Target, the antitoxin HicB from Pseudomonadaceae: MRGSVMFEYALEVHEEPGSVWLSCAEIPEMHAAGDTLEEALDGAIDAMETALSIYVDDRRLIPTGDAGEQESDAVLRLPALTAAKVGLWNTLLESGVSKAELARRLGVQRPQVDRLVDFLHHSKIENVERALQQLGRRILLSVEAA

Starting design, a 77-residue minibinder: DERRERVVALFLDWAEEDARELGFDEPAIAELKKRARAMAYAHLHDHPEKESEEEWRAYFDRYWPAIVKRRRAKEER

Co-folded model of the target and the binder:
């Protein structure tokens, strides 16, 4: 499949005496562990968002993946809002549009744009959508059986 | 593996020292140390050829600030 971007990351599970840790080949910056697999998985979203913030801080494109269930020990699916922000960041970086210019297009101040690519901030999805629209992009959603 | 145990112990020590200096409480330090343990294992897995403490510290210094920054930001909410 010549693919859509799915914002799903294949995780590898590694067992150590008294510990489990998770790795993501596409995002080696992700560092998640726990005393058990359940604990490690419970922290995986936060660990991934920490890792992704490094890309934004370093002004790097965030790798995106299409991790089918078939080739990995587990799959990490980004929360929908986080996935939208990743798309916005990559679009912004690829377009060469500055945060200041995007702020002008949106009629907002620069800090409001900073929040749109801050994975800890709870942005309204429609604000991320408007920003993507200014950059010529839209979000496609699907809802599937789990 | 004695090297693996040493790398893990160092990452945990560095994390605890920094977290205490920054004023995190014991529950936060415990959680941050789990992240440091993951960093140690990831380093050993991804960079088995790097065997010096300087190389281990460089890896720690590269990723640790983002972990601390995010933890602190979450506590300020």
């Amino acid at each position: 499949m010549r693919g859509s971007v799915m914002f799903e990351y294949a995780l590898e599970v590694h067992e150590e005496p008294g510990s489990v840790w998770l790795s993501c080949a596409e995002i080696p910056e992700m560092h998640a562990a726990g005393d058990t697999l359940e604990e490690a998985l419970d922290g995986a979203i936060d660990a991934m968002e920490t890792a992704l913030s490094i890309y934004v801080d370093d002004r790097r494109l965030i790798p995106t993946g299409d991790a089918g269930e078939q080739e990995s020990d587990a799959v990490l699916r980004l929360p929908a809002l986080t996935a939208a922000k990743v798309g916005l960041w990559n679009t912004l970086l690829e377009s060469g549009v500055s945060k200041a210019e995007l702020a002008r297009r949106l009629g907002v101040q620069r800090p409001q744009v900073d929040r749109l690519v801050d994975f800890l901030h709870h942005s309204k999805i429609e604000n991320v959508e408007r920003a993507l629209q200014q950059l010529g992009r839209r979000i496609l959603l699907s809802v599937e059986a789990a | 593996d004695e090297r693996r145990e040493r790398v893990v112990a160092l990452f945990l020590d560095w994390a605890e020292e920094d977290a205490r200096e920054l004023g995190f409480d014991e529950p936060a330090i415990a959680e941050l140390k789990k992240r440091a343990r993951a960093m140690a294992y990831a380093h050993l897995h991804d960079h088995p050829e790097k065997e010096s403490e300087e190389e281990w510290r460089a890896y720690f210094d590269r990723y640790w600030p983002a972990i601390v920054k995010r933890r602190r930001a979450k506590e300020e909410r």

The site spans the target's strand residues H14, E16 and W21, a loop carrying E29 and H31, helical residues including E39, D46, E49, T50 and I54, and the loop residue L120. The three-helix binder meets it mainly through helices 2 and 3. All structures and binding effects here are computed, and none has been tested by experiment.

Mutations are always in the binder. Each mutant is built on and compared with the reference, the best design so far.

## Mutant 1

What does Y41V, in helix 2, do to binding?

Prediction: Affinity is far lower, and the starting design remains the reference. Binder Y41 lies against target E16 and W21, whereas valine reaches only W21. A broad aromatic ring probably covers this strand surface better than a short, branched side chain.

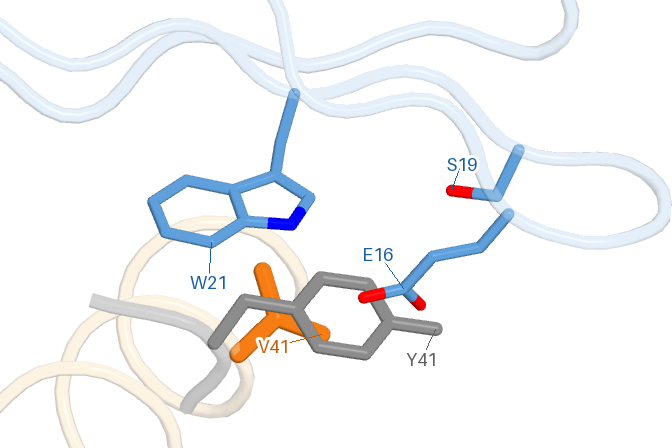
Y41V beside target E16, S19 and W21, with the old side chain gray, the new one orange and target residues blue. Only one of the repeated predictions is pictured each time, with dashes for its possible hydrogen bonds; only those that persist from model to model count as bonds in the text.

## Mutant 2

How does D46F, in helix 2, fare?

Prediction: It outperforms the reference in silico and replaces it. The aspartate only grazes target P28, while phenylalanine rests against both S23 and P28. A nonpolar ring likely suits the proline better than a charge does. Elsewhere, binder K69 gains contact with target L120, binder R70 hydrogen-bonds to the target's F119 backbone, and binder H45 loses target H14.

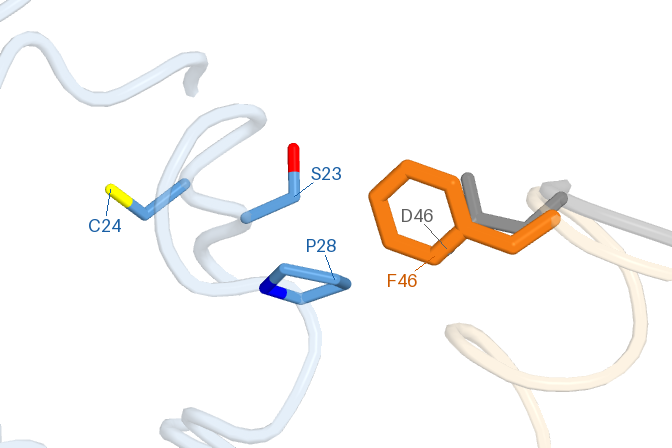
D46F with target S23, C24 and P28.

## Mutant 3

What follows from R4K+R37L+A38G+A73V, spread over all three helices?

Prediction: Affinity is higher, and all four mutations enter the reference. Binder K4 keeps the salt bridge to target E16 and also lies along it. Leucine at 37 meets target A33, where arginine only skimmed S19, and valine at 73 settles against target L120. Glycine at 38 eases away from target H31 and A32, and the new contacts of binder K69 and R70 disappear. Better nonpolar contact may explain the gain, but no single mutation can be credited.

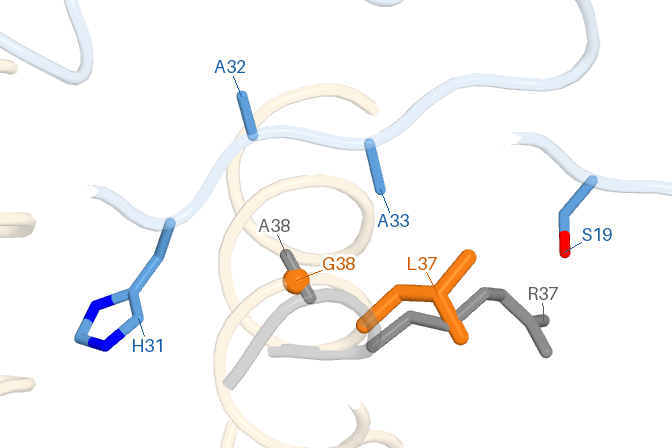
A38G and R37L near target S19, H31, A32 and A33.

## Mutant 4

How does R62H, in helix 3, compare?

Prediction: The mutant underperforms in silico and is set aside. In the reference, binder R62 forms a salt bridge with target D58. Histidine, shorter and mostly uncharged, hardly reaches it, so the lost charge pair is the likely cost.

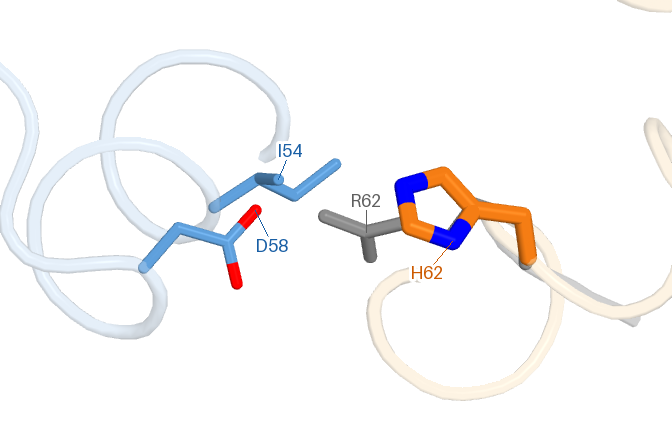
R62H with target I54 and D58.

## Mutant 5

What is the effect of Y41W+H45Y+A58R+V73A, in helices 2 and 3?

Prediction: Affinity is about the same, so the reference stays. Tryptophan at 41 keeps target E16 and W21 and hydrogen-bonds to S19, while tyrosine at 45 adds target H14 to its W21 contact. Binder R35 also meets target G43. However, alanine at 73 nearly loses target L120, and binder K4 loses its salt bridge. Binder position 58 makes no lasting contact either way. Gains and losses may cancel.

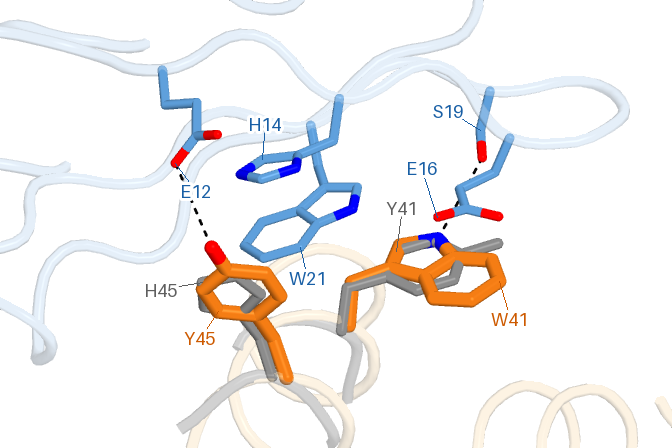
Y41W and H45Y with target E12, H14, E16, S19 and W21.

## Mutant 6

Does A42V, in helix 2, change binding?

Prediction: It performs on a par with the reference in silico and is not kept. Alanine sits at the fringe of target W21, P28 and H31, and valine makes fuller contact with W21 and H31. The position seems to tolerate a little more bulk without profiting from it.

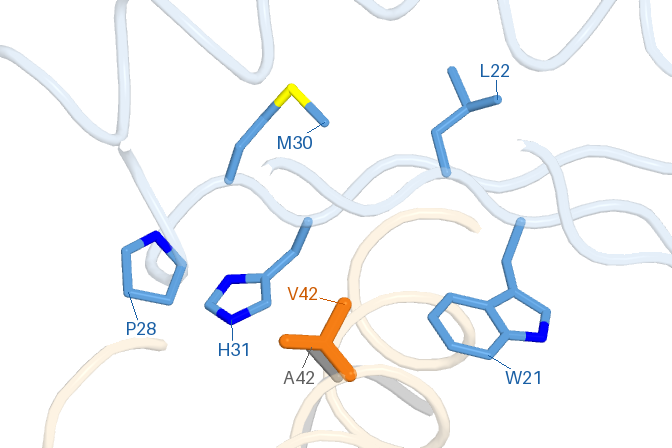
A42V among target W21, L22, P28, M30 and H31.

## Mutant 7

How does R35G+H45Y+R70M+R71Q, in helices 2 and 3, fare?

Prediction: Affinity is higher, and this mutant becomes the reference. Tyrosine at 45 spans target H14 and W21, where histidine met only W21. Glycine at 35 gives up target A47 and a salt bridge to target D46. Methionine at 70 drops the bridges to target D46 and E49 and the contact with T50, but still lies against D46 and L120. Binder K69 regains target L120, and position 71 stays off the interface.

These salt bridges appear dispensable in this combination, perhaps because pairing charges means stripping water from them. The gain cannot be assigned to H45Y, which also appears in mutant 5.

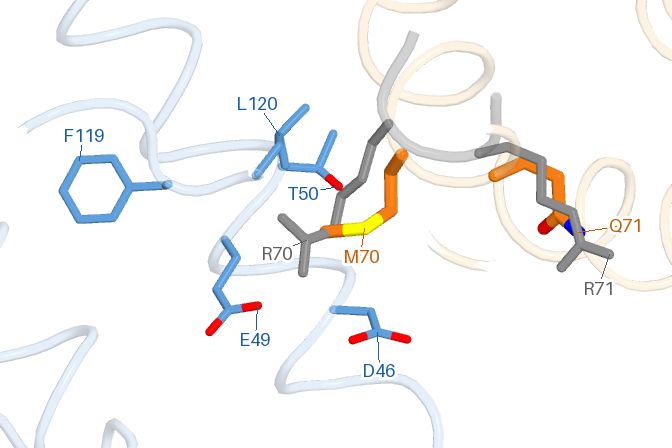
R70M and R71Q with target D46, E49, T50, F119 and L120.

## Mutant 8

What does G38W, in helix 2, do?

Prediction: It underperforms by a wide margin in silico and is dropped. Glycine sits lightly against target H31, A32 and A33. Tryptophan presses on H31 and A33, but binder L37 loses target A33, binder Y41 loses the hydrogen bond it makes to target S19 in the reference, and binder R62 ends up near the like-charged target R60. The bulky ring probably wedges the helix out of place.

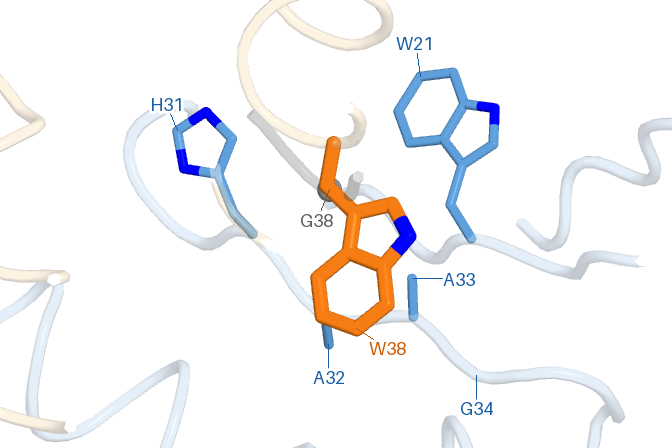
G38W with target W21, H31, A32, A33 and G34.

## Mutant 9

How does F46Y, in helix 2, compare?

Prediction: Affinity is essentially unchanged, and phenylalanine is retained. Tyrosine keeps target P28 but loses S23, while binder Y45 gains a hydrogen bond to target E12. Either ring appears able to cover the proline.

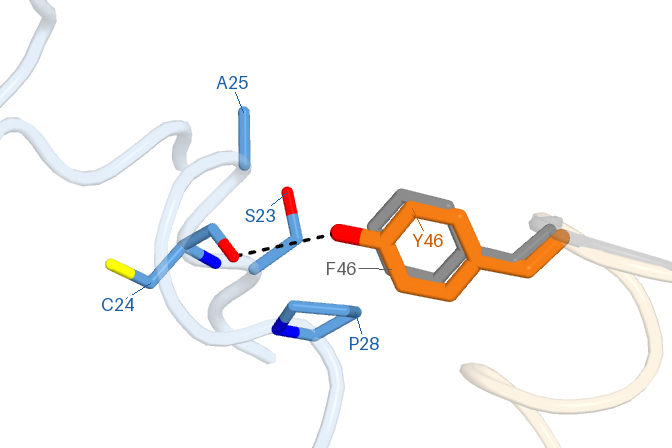
F46Y with target S23, C24, A25 and P28.

## Mutant 10

What follows from L37F+Y45E+R62L+I67A, in helices 2 and 3?

Prediction: Affinity is much lower, and the reference stands. No reliable bound arrangement emerges, so the new contacts are unknown. The mutations enlarge the residue against target A33, put an acid in place of the ring on H14 and W21, remove the partner of D58, and shrink a residue bordering H31 and T50. Any of these could contribute.

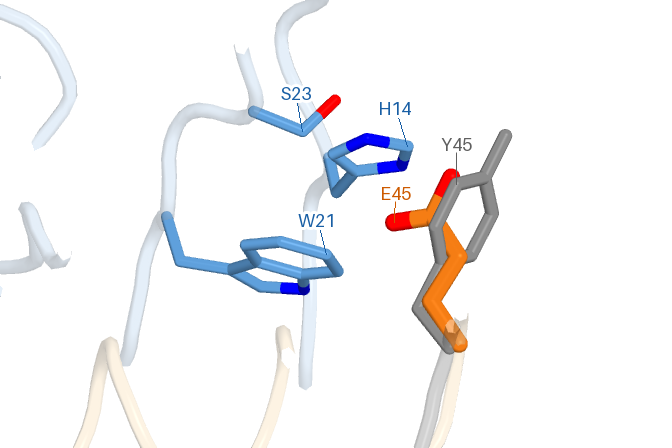
Y45E, laid onto the reference's pose, with target H14, W21 and S23.

## Mutant 11

What is the effect of G38R+F46R+R62K+K69E, in helices 2 and 3?

Prediction: The mutant heavily underperforms in silico and is discarded. Its placement on the target is uncertain. Arginine may crowd target H31 to A33 from position 38 and be a poor cover for target P28 from position 46. Lysine at 62 keeps the charge facing target D58, while glutamate replaces a lysine lying against target L120. Their effects cannot be separated.

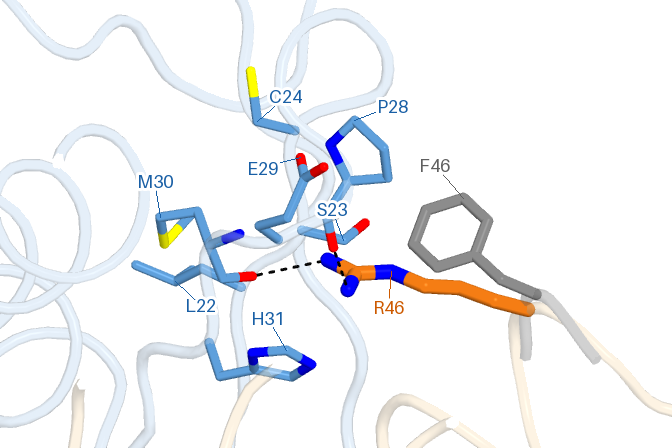
F46R with target L22, S23, C24, P28, E29, M30 and H31.

## Mutant 12

Does M39S, in helix 2, change binding?

Prediction: Affinity is lower, so methionine stays. Both side chains contact target H31, serine adds a hydrogen bond to it, and binder A42 now meets it too. These contacts do not explain the decline, though methionine's larger nonpolar surface may be worth more than the new bond.

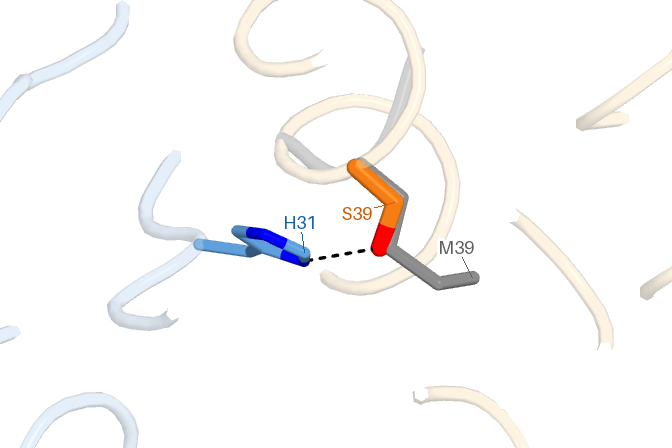
M39S beside target H31.

## Mutant 13

How does G38P+F46Y+R62Q+I67V, in helices 2 and 3, fare?

Prediction: In silico it underperforms sharply, leaving the reference in place. Proline contacts target H31, A32 and A33 but tends to distort helices. Glutamine at 62 loses target D58, and valine at 67 only skims target T50. The binder also loses its links from K34, L37 and Y41 to target E39, A33 and S19, respectively.

Tyrosine at 46 keeps target P28 and hydrogen-bonds to the C24 backbone, and binder A42 and Y45 gain target W21 and E12, evidently without compensating. Since F46Y alone is neutral, the other mutations are likelier causes.

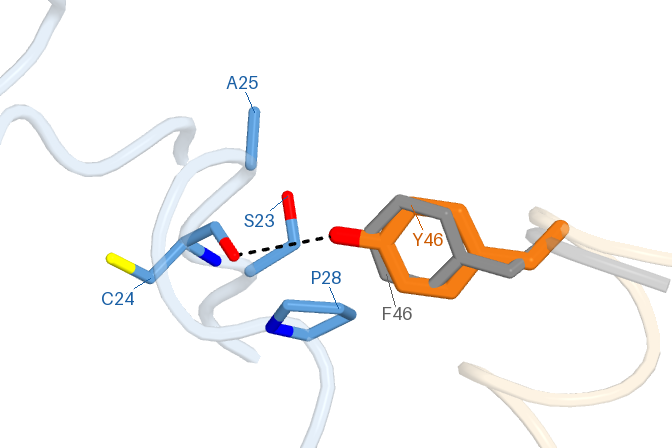
F46Y with target S23, C24, A25 and P28.

## Mutant 14

What does K4V+Y41R+F46M+R62E, across all three helices, do?

Prediction: Affinity is far lower, and none of these mutations is kept. Valine at 4 loses target E16. Arginine at 41 still lies against target E16 and W21 but lacks the bond to S19, and methionine at 46 keeps target P28 without S23. Glutamate at 62 turns the salt bridge with target D58 into a meeting of like charges. The losses plausibly add up.

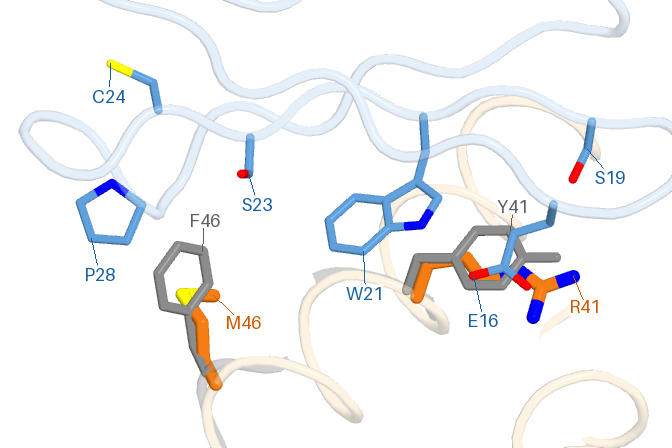
Y41R and F46M with target E16, S19, W21, S23, C24 and P28.

## Mutant 15

How does Y41S+Y63V+M70V+R77E, in helices 2 and 3 and the tail, compare?

Prediction: It falls far below the reference in silico and is not adopted. The model cannot place it with confidence. Smaller residues replace the ring on target E16 and W21, the ring on E29, H31 and I54, and the methionine on D46 and L120. The tail arginine only brushed target L120. Lost surface coverage is a likely cause, consistent with Y41V.

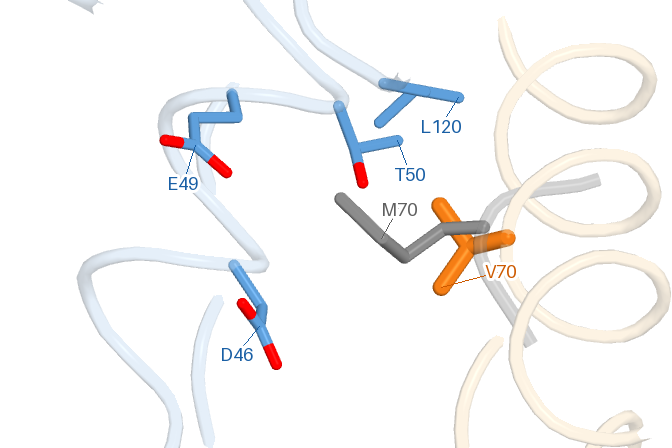
M70V with target D46, E49, T50 and L120.

## Mutant 16

What follows from K4I+L37D+M39V+F46H, in helices 1 and 2?

Prediction: Affinity is much lower, and the reference is unchanged. The binding geometry is unresolved. The mutant removes the charge paired with target E16, brings an acid to nonpolar A33, shortens the side chain on H31 and offers P28 a more polar ring. No one change can be singled out.

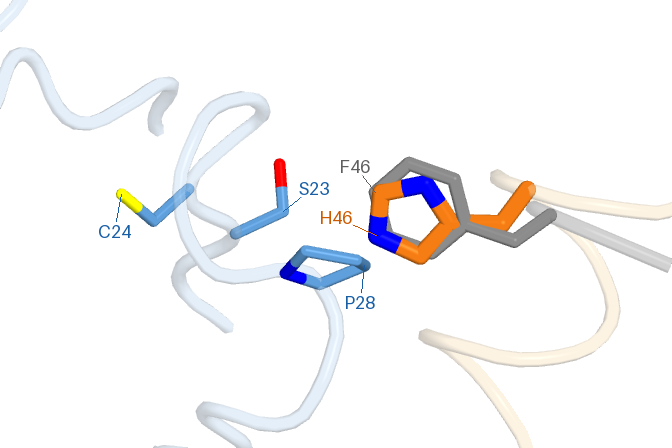
F46H with target S23, C24 and P28.

## What the target wants

The best design overall is mutant 7, which carries R4K+R35G+R37L+A38G+H45Y+D46F+R70M+R71Q+A73V. Its predicted affinity is far higher than that of the starting design, and its interface is modeled with confidence.

Final design: DERKERVVALFLDWAEEDARELGFDEPAIAELKKGALGMAYAHLYFHPEKESEEEWRAYFDRYWPAIVKMQRVKEER

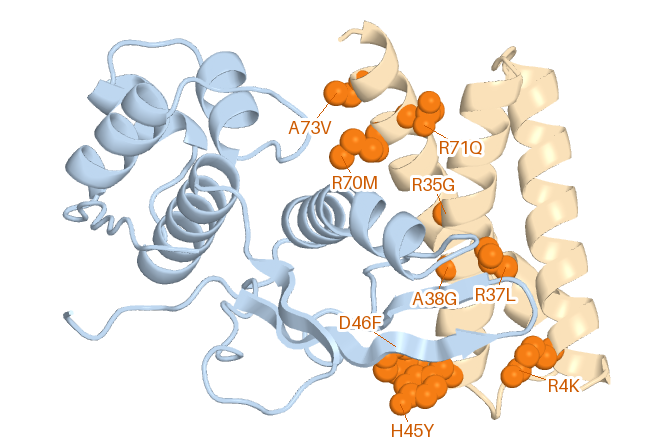
The final complex, with the target pale blue, the binder pale orange and side chains that differ from the start as orange spheres.

The predictions favor aromatic and nonpolar coverage from helix 2. Single mutations support a large ring at binder 41 against target E16 and W21, phenylalanine or tyrosine at 46 over target P28, and methionine over serine at 39 against target H31. They also favor a small residue at binder 38 and arginine at 62, opposite target D58.

Other choices have support only in combination: binder Y45 on target H14 and W21, binder L37 on target A33, binder M70 and V73 around target L120, and binder K4 paired with target E16. Binder Y59, Y63 and A66 together cover target H31 and I54, and binder K34 and K74 pair with target E39 and D46. These persist from the start, but none is tested alone.

The predictions argue against shrinking binder 41, adding bulk and probably proline at 38, an acid at 46, and losing the positive charge at 62. An extra hydrogen bond or salt bridge does not by itself signal higher predicted affinity.